The target was an N-acetyltransferase from Neiella; the sequence below may be only one domain of it. The binder was a 72-residue minibinder.

Target sequence: MELEICAISAADTLAVRLPVLRPGRPAASAVFDGDQEPSTIHLGAVVADEIVAVVSLMKTPMVEQIDQVAYQLRGMATQPQWQGQGLGRQLLSACTDAVDQVKGDIIWCNARAHVVGFYRAAGYQAIGAPFHIVDVGQHQKMFLPLP

Starting design: NAREQLEEAVAQVRGILEKYRGEKEDVIAEVLRPKPGETAKKYFDRAGDLLHENGMEEAAAEVYREESRIYD

Here is the predicted structure of the unmutated complex.
């Protein structure tokens, strides 16, 4: 079966966001602020006409480099049966291509500590000190400058 | 600190709910009453879910979006 990564709608993200990030909760709980902004890009990994992984990119300044055009990576999620098969890395590569097409300068995210290695392996760099969010855990801001 | 974050979360939800005054006031009162020891994150989750469970869908969606701005 072939994997295809393509732009999807905000509504399409819920097929993966809801079961992965908001299990057992109302569908509205998986809708993010900014999902409907014209500048927001939603990407999905599709196998056999099923969206199996998703990510969203929202045009949001990174305060450490405020004068650069930055996109914040949010809502990265992969269905459990597809995890560990490199789909996340392929989605990150597609994020780079998408932001490059819209002439963005930076992709950044607030990575949970246990996935910092995933972003670093894709060329992202840590910026700033780690920080703690109560009931969510330790985070590290990670960013990727684009040429 | 956690207490200040909870107080701010309740204030943000109160601001959202102002346009819904006159609708299901007992639900609004319950939503605006945090539980002892509740964190801001757990409060947002419960507030949105309670609004949703009581048919205040537009209010619930606004609460969920505000939560996502902070935590997602």
């Amino acid at each position: 079966m072939e994997l295809e990564i393509c732009a999807i709608s905000a509504a399409d993200t819920l097929a993966v966001r809801l079961p992965v990030l908001r299990p057992g909760r109302p569908a509205a709980s998986a809708v993010f602020d900014g999902d409907q902004e014209p500048s927001t890009i939603h990407l999905g990994a599709v196998v056999a006409d099923e969206i199996v992984a998703v990510v969203s990119l929202m045009k949001t300044p990174m305060v450490e480099q405020i004068d650069q055009v930055a996109y914040q990576l949010r809502g990265m999620a992969t269905q459990p049966q597809w995890q560990g098969q490199g789909l996340g890395r392929q989605l990150l590569s597609a994020c780079t291509d998408a932001v490059d097409q819209v002439k963005g300068d930076i992709i950044w995210c607030n990575a949970r500590a246990h996935v910092v290695g995933f972003y670093r392996a894709a060329g992202y760099q840590a910026i700033g000190a780690p920080f703690h969010i109560v009931d969510v855990g330790q985070h590290q801001k990670m960013f990727l400058p684009l040429p | 600190n956690a207490r200040e974050q909870l107080e701010e979360a309740v204030a943000q939800v109160r601001g959202i709910l102002e346009k819904y005054r006159g609708e299901k006031e007992d639900v609004i009162a319950e939503v605006l009453r945090p539980k002892p020891g509740e964190t801001a994150k757990k409060y947002f989750d419960r507030a949105g879910d309670l609004l949703h469970e009581n048919g205040m869908e537009e209010a619930a969606a606004e609460v969920y979006r505000e939560e996502s701005r902070i935590y997602d």

No laboratory measurements went into this account: the structures and the effects on binding alike were computed. The modelled site on the target joined a helical stretch (Leu21, Ala28, Ser29), nearby loops (Arg22, Arg25, Pro26, Val31 to Asp33, Val134, Asp135) and strand residues (Arg74, Ile133, Val136). It therefore offered positive charge at the arginines, negative charge at Asp33 and Asp135, and greasy patches between them.

The starting design met this surface mainly with its third and fourth helices. On helix 3, binder Asp45 and Asp49 formed salt bridges with target Arg25, His52 sat against Pro26, and Lys41 and Lys42 lay along Asp135. On helix 4, Tyr64 covered Ala28 and Ser29, Arg65 lay against Asp33, Ser68 bonded to the Asp33 backbone, and Tyr71 rested on Ile133. Thr39, in a loop, bonded to Asp135, and Asp72, at the chain's end, formed a salt bridge with Arg22.

The first variant combined D49E, Y64A and Y71I. It was far inferior to the starting design by the score, so none of the three was kept. Before the edits, binder Asp49 paired with target Arg25, Tyr64 covered Ala28 and Ser29, and Tyr71 touched Ile133. Afterwards the model gave no trustworthy placement of the binder. Losing two aromatic rings probably removed much of the contact area, but the edits cannot be separated.

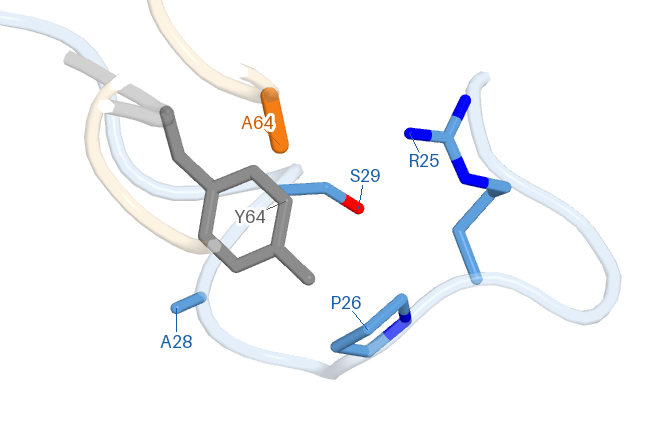
Y64A in close-up, with the old side chain in gray, the new one in orange and target residues Arg25, Pro26, Ala28 and Ser29 in blue. Here and below, any dashes link polar atoms that lie close in one sampled model; some don't hold up in repeat predictions, and the text doesn't count them.

R69Y was made alone on helix 4. It was expected to hurt binding badly, and the starting design stayed the reference. Binder Arg69 had only grazed target Asp33 and Arg74, yet with tyrosine there the predicted placement became unreliable. One plausible reason is the loss of a positive charge near the acidic Asp33, although such light contact does not fully account for so large a drop.

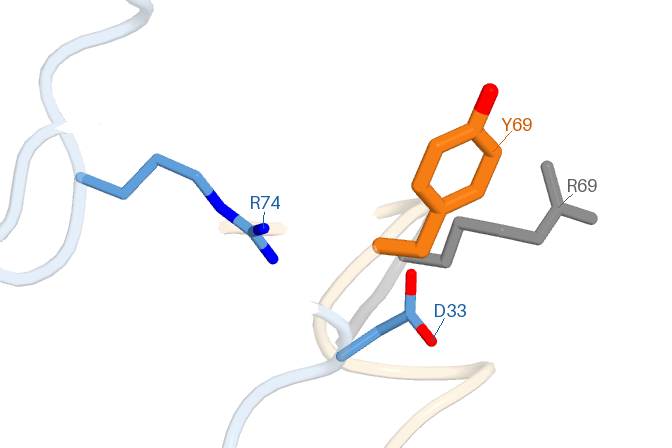
R69Y beside target residues Asp33 and Arg74.

D72A changed the last residue of the binder. By the score it was inferior, though not drastically so, and it was discarded. Binder Asp72 had formed a salt bridge with target Arg22; alanine could not. The contact with Phe32 and the hydrogen bond from the residue's backbone to Arg74 both survived, so the missing partner for Arg22 is the likely cause.

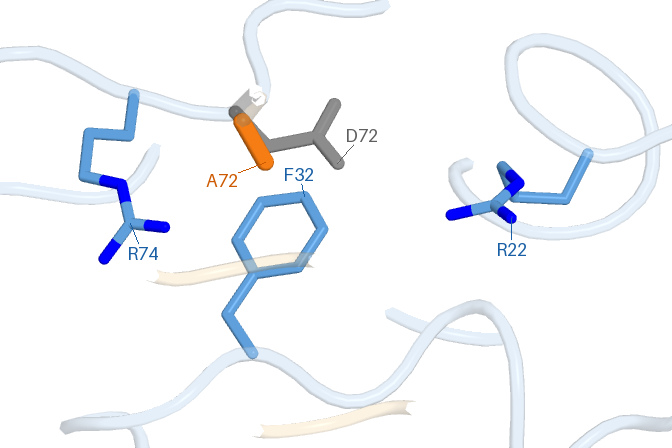
D72A with target residues Arg22, Phe32 and Arg74.

At the same position, D72E was expected to help, and it became the best design so far. Glutamate kept the negative charge and the salt bridge with target Arg22, along with the Phe32 contact and the backbone bond to Arg74. It also lay against Arg22, which aspartate had not done. The longer side chain probably allowed that extra contact.

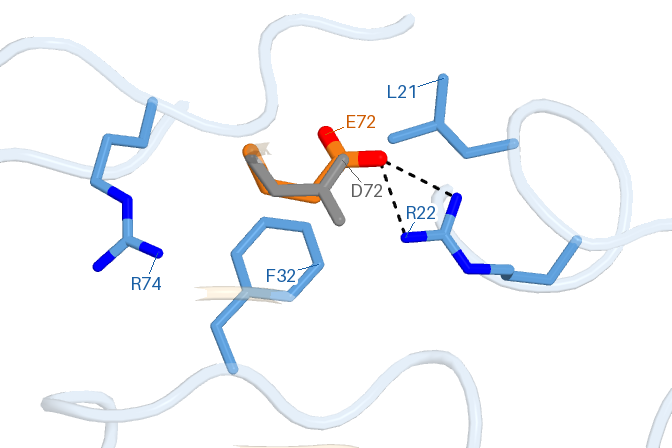
D72E with target residues Leu21, Arg22, Phe32 and Arg74.

K42Y, E67R and R69H were then introduced together. The combination was much inferior by the score and was not carried forward. Tyr42 still touched target Asp135, and His69 even gained hydrogen bonds to Asp33 from both its side chain and its backbone. Arg67, however, placed a positive charge close to target Arg22 and Arg25, and binder Glu72 lost its packing against Arg22. Repulsion between like charges is a reasonable explanation, though the other two edits may have contributed.

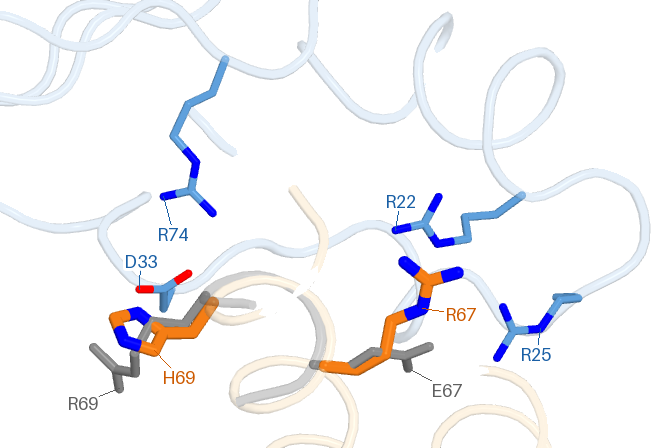
R69H and E67R with target residues Arg22, Arg25, Asp33 and Arg74.

D45A removed an acidic side chain from helix 3. The variant was superior by the score and replaced the best design so far. This was less obvious than it sounds, because binder Asp45 had formed a salt bridge with target Arg25. In the new model, Ala45 kept a hydrogen bond to Arg25 through its backbone, Glu67 formed a salt bridge with Arg25, and Asp49 came to rest on Pro26. The charge at position 45 was apparently dispensable when other acids could serve the same arginine.

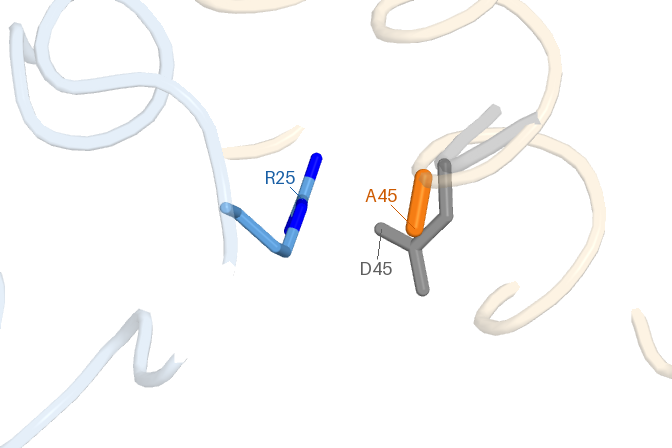
D45A beside target residue Arg25.

A2M enlarged a small residue on helix 1. It was expected to hurt, and alanine was retained. Both the old and the new side chain touched target Val134, so the listed contacts do not explain the loss. More greasy surface at this spot simply brought no predicted gain.

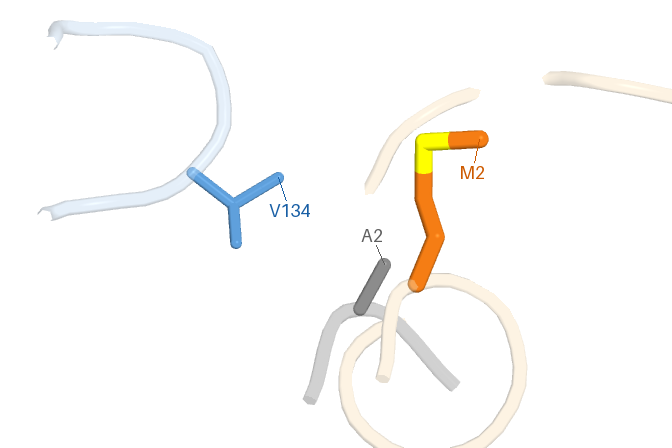
A2M beside target residue Val134.

The next variant carried Q5N, D49V and E72Y. Its score was far inferior, and all three edits were dropped. Binder Gln5 had touched target Val134, Asp49 had paired with Arg25 while resting on Pro26, and Glu72 had formed the salt bridge with Arg22. No dependable pose remained after the change. Two negative charges facing target arginines were lost at once, a likely but unproven cause.

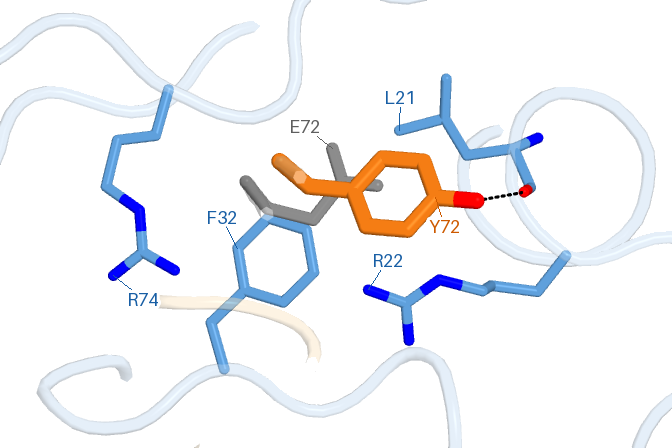
E72Y with target residues Leu21, Arg22, Phe32 and Arg74.

S68A took a single hydroxyl group from the middle of helix 4. It was expected to hurt severely, and serine stayed. Binder Ser68 had touched target Phe32, bonded through its side chain to the backbone of Asp33, and bonded through its own backbone to Arg74. With alanine, the model no longer placed the binder convincingly. Since this was a lone edit, the loss can be assigned to it, and the missing hydroxyl is the natural suspect.

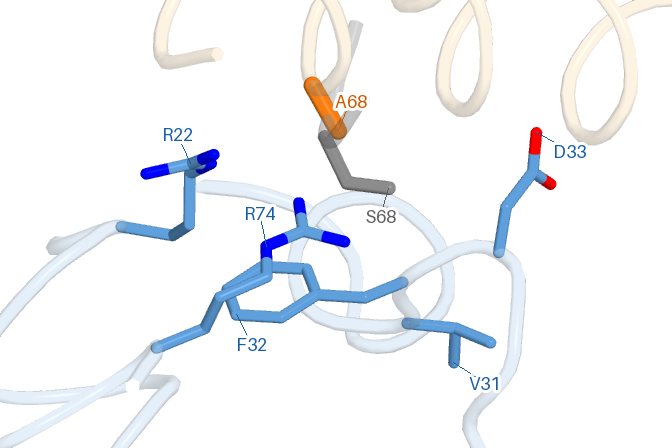
S68A with target residues Arg22, Val31, Phe32, Asp33 and Arg74.

D49H, H52M and E72F came together. By the score this variant was also far inferior, and the best design so far was unchanged. Binder Asp49 and Glu72 had formed salt bridges with target Arg25 and Arg22, while His52 had rested on Pro26. The new model offered no reliable arrangement. Again two acids opposite arginines had gone, which probably mattered, but the share due to H52M is unknown.

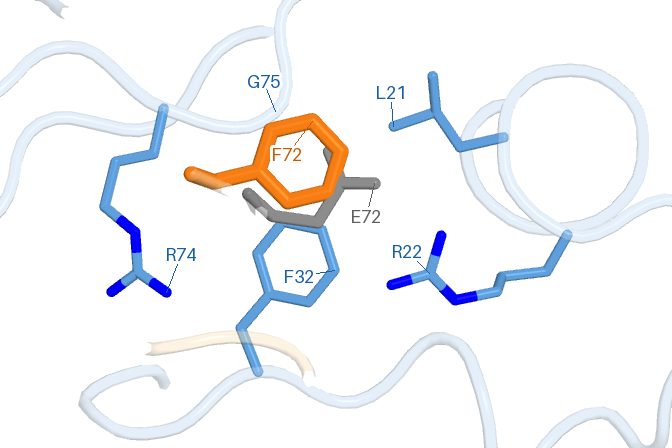
E72F, laid onto the earlier design's pose, with target residues Leu21, Arg22, Phe32, Arg74 and Gly75.

K41F, E67Q and E72D formed the next combination. It was expected to hurt binding strongly and was set aside. Phe41 still touched target Val136, and Asp72 still formed a salt bridge with Arg22, though without packing on it. Gln67 lost the salt bridges that Glu67 had made with Arg22 and Arg25, leaving only a slight touch on Arg25. Binder Asp49 also left Pro26, while Lys42 gained contact with Asp135. The clearest deficit was the lost charge at position 67.

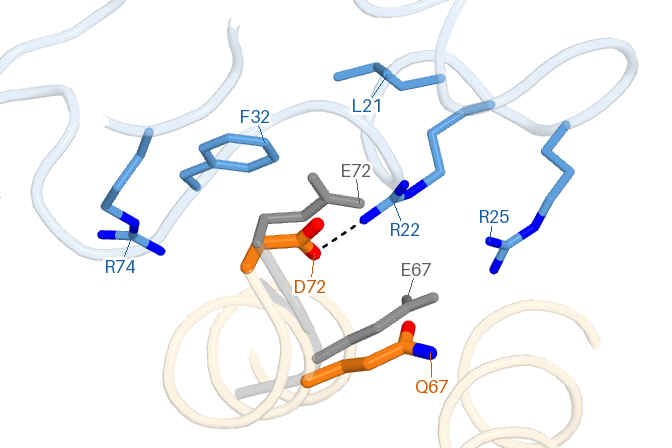
E72D and E67Q with target residues Leu21, Arg22, Arg25, Phe32 and Arg74.

K42E, E67Q and S68L followed. The result was much inferior by the score, and none was kept. Binder Lys42 had lightly touched target Asp135, Glu67 had bridged Arg22 and Arg25, and Ser68 had bonded to the Asp33 backbone. Afterwards the predicted pose could not be trusted. Leucine cannot form serine's side-chain hydrogen bond, which agrees with the earlier S68A result, but the other two edits also altered charges.

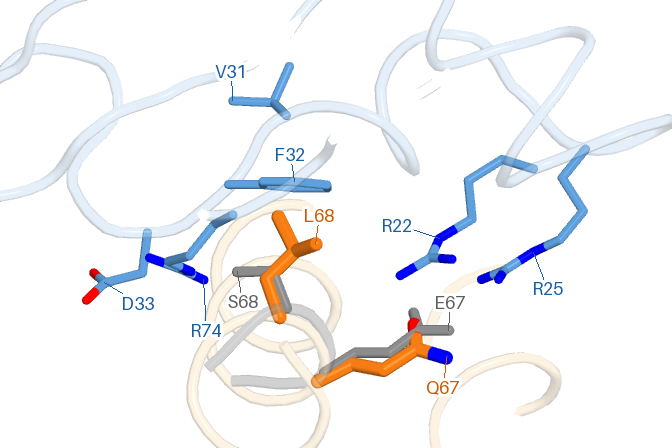
S68L and E67Q, laid onto the earlier design's pose, with target residues Arg22, Arg25, Val31, Phe32, Asp33 and Arg74.

Y64F, R65M and E67N altered three residues of helix 4. Together they were expected to hurt badly, so the best design so far stood. Binder Tyr64 had covered target Ala28 and Ser29, Arg65 had lain against Asp33, and Glu67 had bridged Arg22 and Arg25. The variant had no well-defined pose. Phenylalanine kept the ring at position 64, so the two lost charges may have weighed more, but this cannot be settled here.

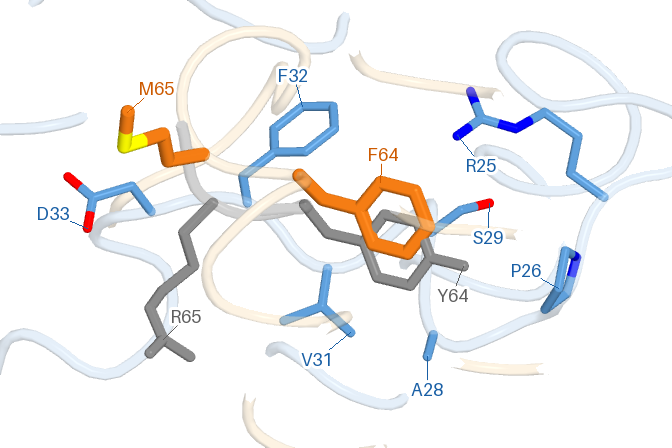
Y64F and R65M, laid onto the earlier design's pose, with target residues Arg25, Pro26, Ala28, Ser29, Val31, Phe32 and Asp33.

R65N was made alone. It proved far inferior by the score, and arginine was retained. Asn65 still touched target Asp33 and gained a side-chain hydrogen bond to its backbone. Around it, however, binder Ser68 gave up its own bond to that backbone and bonded to Arg22 instead, while Arg69 lost contact with Asp33. One new hydrogen bond evidently did not make up for the lost positive charge and the disturbed neighbors.

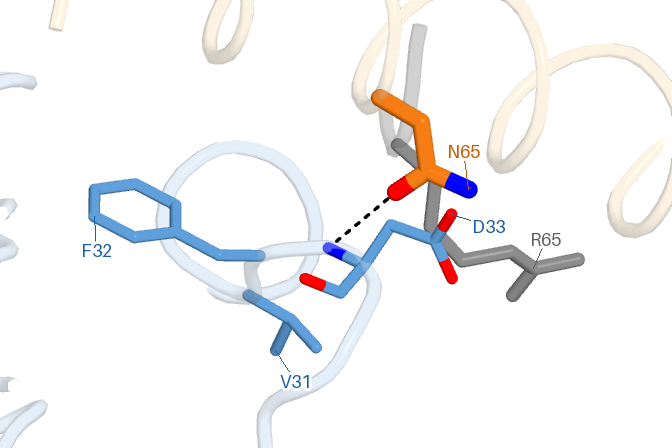
R65N with target residues Val31, Phe32 and Asp33.

Q5E, E66L and E72N were combined next. This variant was superior by the score, and all three edits were carried forward. Glu5 touched target Val134 much as Gln5 had, and position 66 had no steady target contact before or after. Asn72 exchanged the salt bridge with Arg22 for a hydrogen bond, keeping the Phe32 contact and the backbone bond to Arg74. Binder Ser68 gained a hydrogen bond to Arg74. These contacts do not show which edit produced the gain.

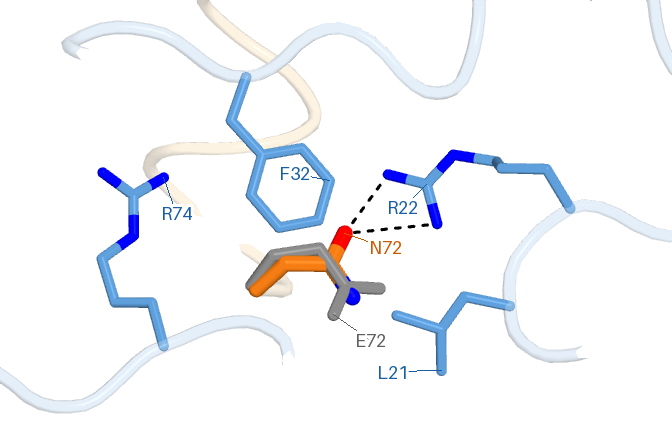
E72N with target residues Leu21, Arg22, Phe32 and Arg74.

K41I, A45Y and Y64F were tried on this new background. They were expected to hurt greatly and were rejected. Binder Lys41 had lain against target Asp135 and Val136, Ala45 had bonded through its backbone to Arg25, and Tyr64 had covered Ala28 and Ser29. None of this survived in a dependable model. The bulk of tyrosine at position 45 may have crowded the site, but the three effects are mixed.

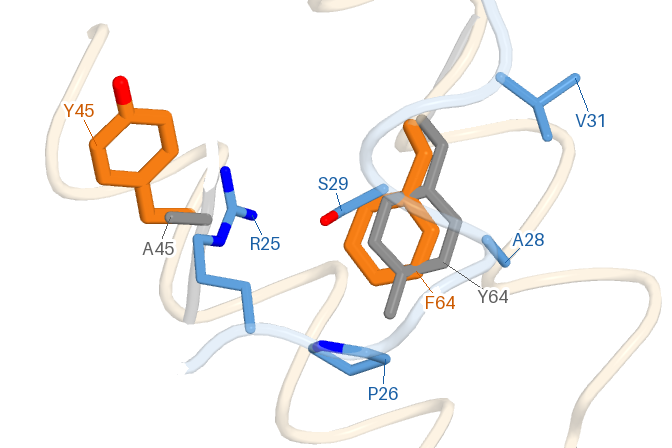
Y64F and A45Y with target residues Arg25, Pro26, Ala28, Ser29 and Val31.

Y64Q, a lone edit, replaced the aromatic ring with a polar chain. Its score was far inferior, and tyrosine stayed. Binder Tyr64 had covered target Ala28 and Ser29; with glutamine the predicted placement was lost. Here the damage belongs to position 64 alone, and the missing aromatic surface is the simplest explanation.

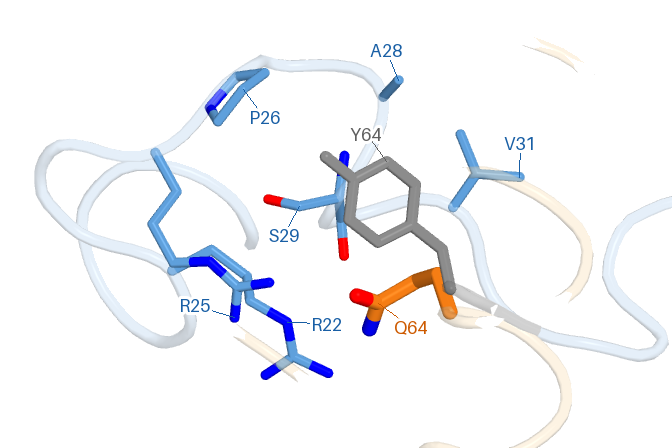
Y64Q, laid onto the earlier design's pose, with target residues Arg22, Arg25, Pro26, Ala28, Ser29 and Val31.

A2M, E67L and R69H were introduced together. The variant was expected to hurt strongly, and the best design so far was kept. Binder Ala2 had only grazed target Val134, but Glu67 had bridged Arg22 and Arg25, and Arg69 had formed a salt bridge with Asp33. No credible pose remained. Leucine at position 67 removed a charge that faced two arginines, probably a substantial part of the loss.

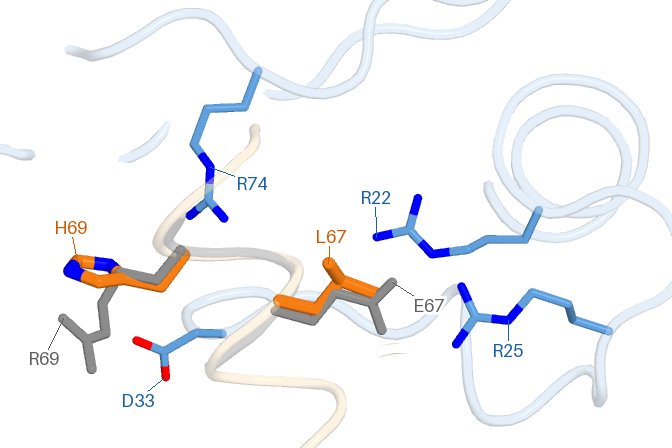
E67L and R69H, laid onto the earlier design's pose, with target residues Arg22, Arg25, Asp33 and Arg74.

The overall best was therefore the variant that brought in Q5E, E66L and E72N, which also carried the earlier D45A. It was far superior to the starting design by the score, and its interface was modelled with confidence.

Final design: NAREELEEAVAQVRGILEKYRGEKEDVIAEVLRPKPGETAKKYFARAGDLLHENGMEEAAAEVYRLESRIYN

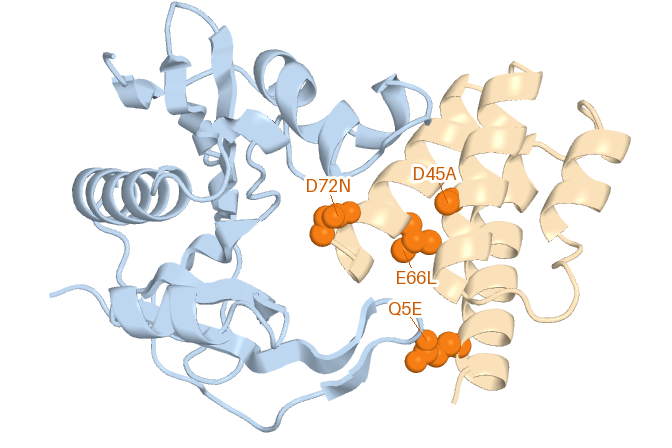
The whole final complex, with the target in pale blue, the binder in pale orange and the side chains that differ from the start as orange spheres.

For this target, the predictions favor a binder whose fourth helix matches the charges and small pockets of the site closely. Position 64 favored tyrosine over target Ala28 and Ser29: glutamine alone was very damaging, and alanine and phenylalanine appeared only in failed combinations. Position 68 favored serine, whose small hydroxyl side chain reached the Asp33 backbone. Positions 65 and 69 favored arginine near Asp33, since losing either one alone was costly.

Acids suited the area around target Arg22 and Arg25. Glu67 and Asp49 were the favored residues there, although every replacement at those positions came with other edits. More acid was not always better, because alanine outscored aspartate at position 45. At position 72, a polar side chain able to engage Arg22 was favored: glutamate beat aspartate, alanine was inferior to aspartate, and asparagine belonged to a successful combination. Tyrosine and phenylalanine there appeared only in combinations that failed.

Evidence was thinner elsewhere. Lys41, His52 and Tyr71 were best left alone, as their replacements occurred only within losing combinations, and Thr39 was never varied. At position 2, small alanine was favored over methionine. The main things to avoid were positive charge facing target Arg22 and Arg25, loss of positive charge near Asp33, and greasy or bulky replacements where the binder relied on a polar contact.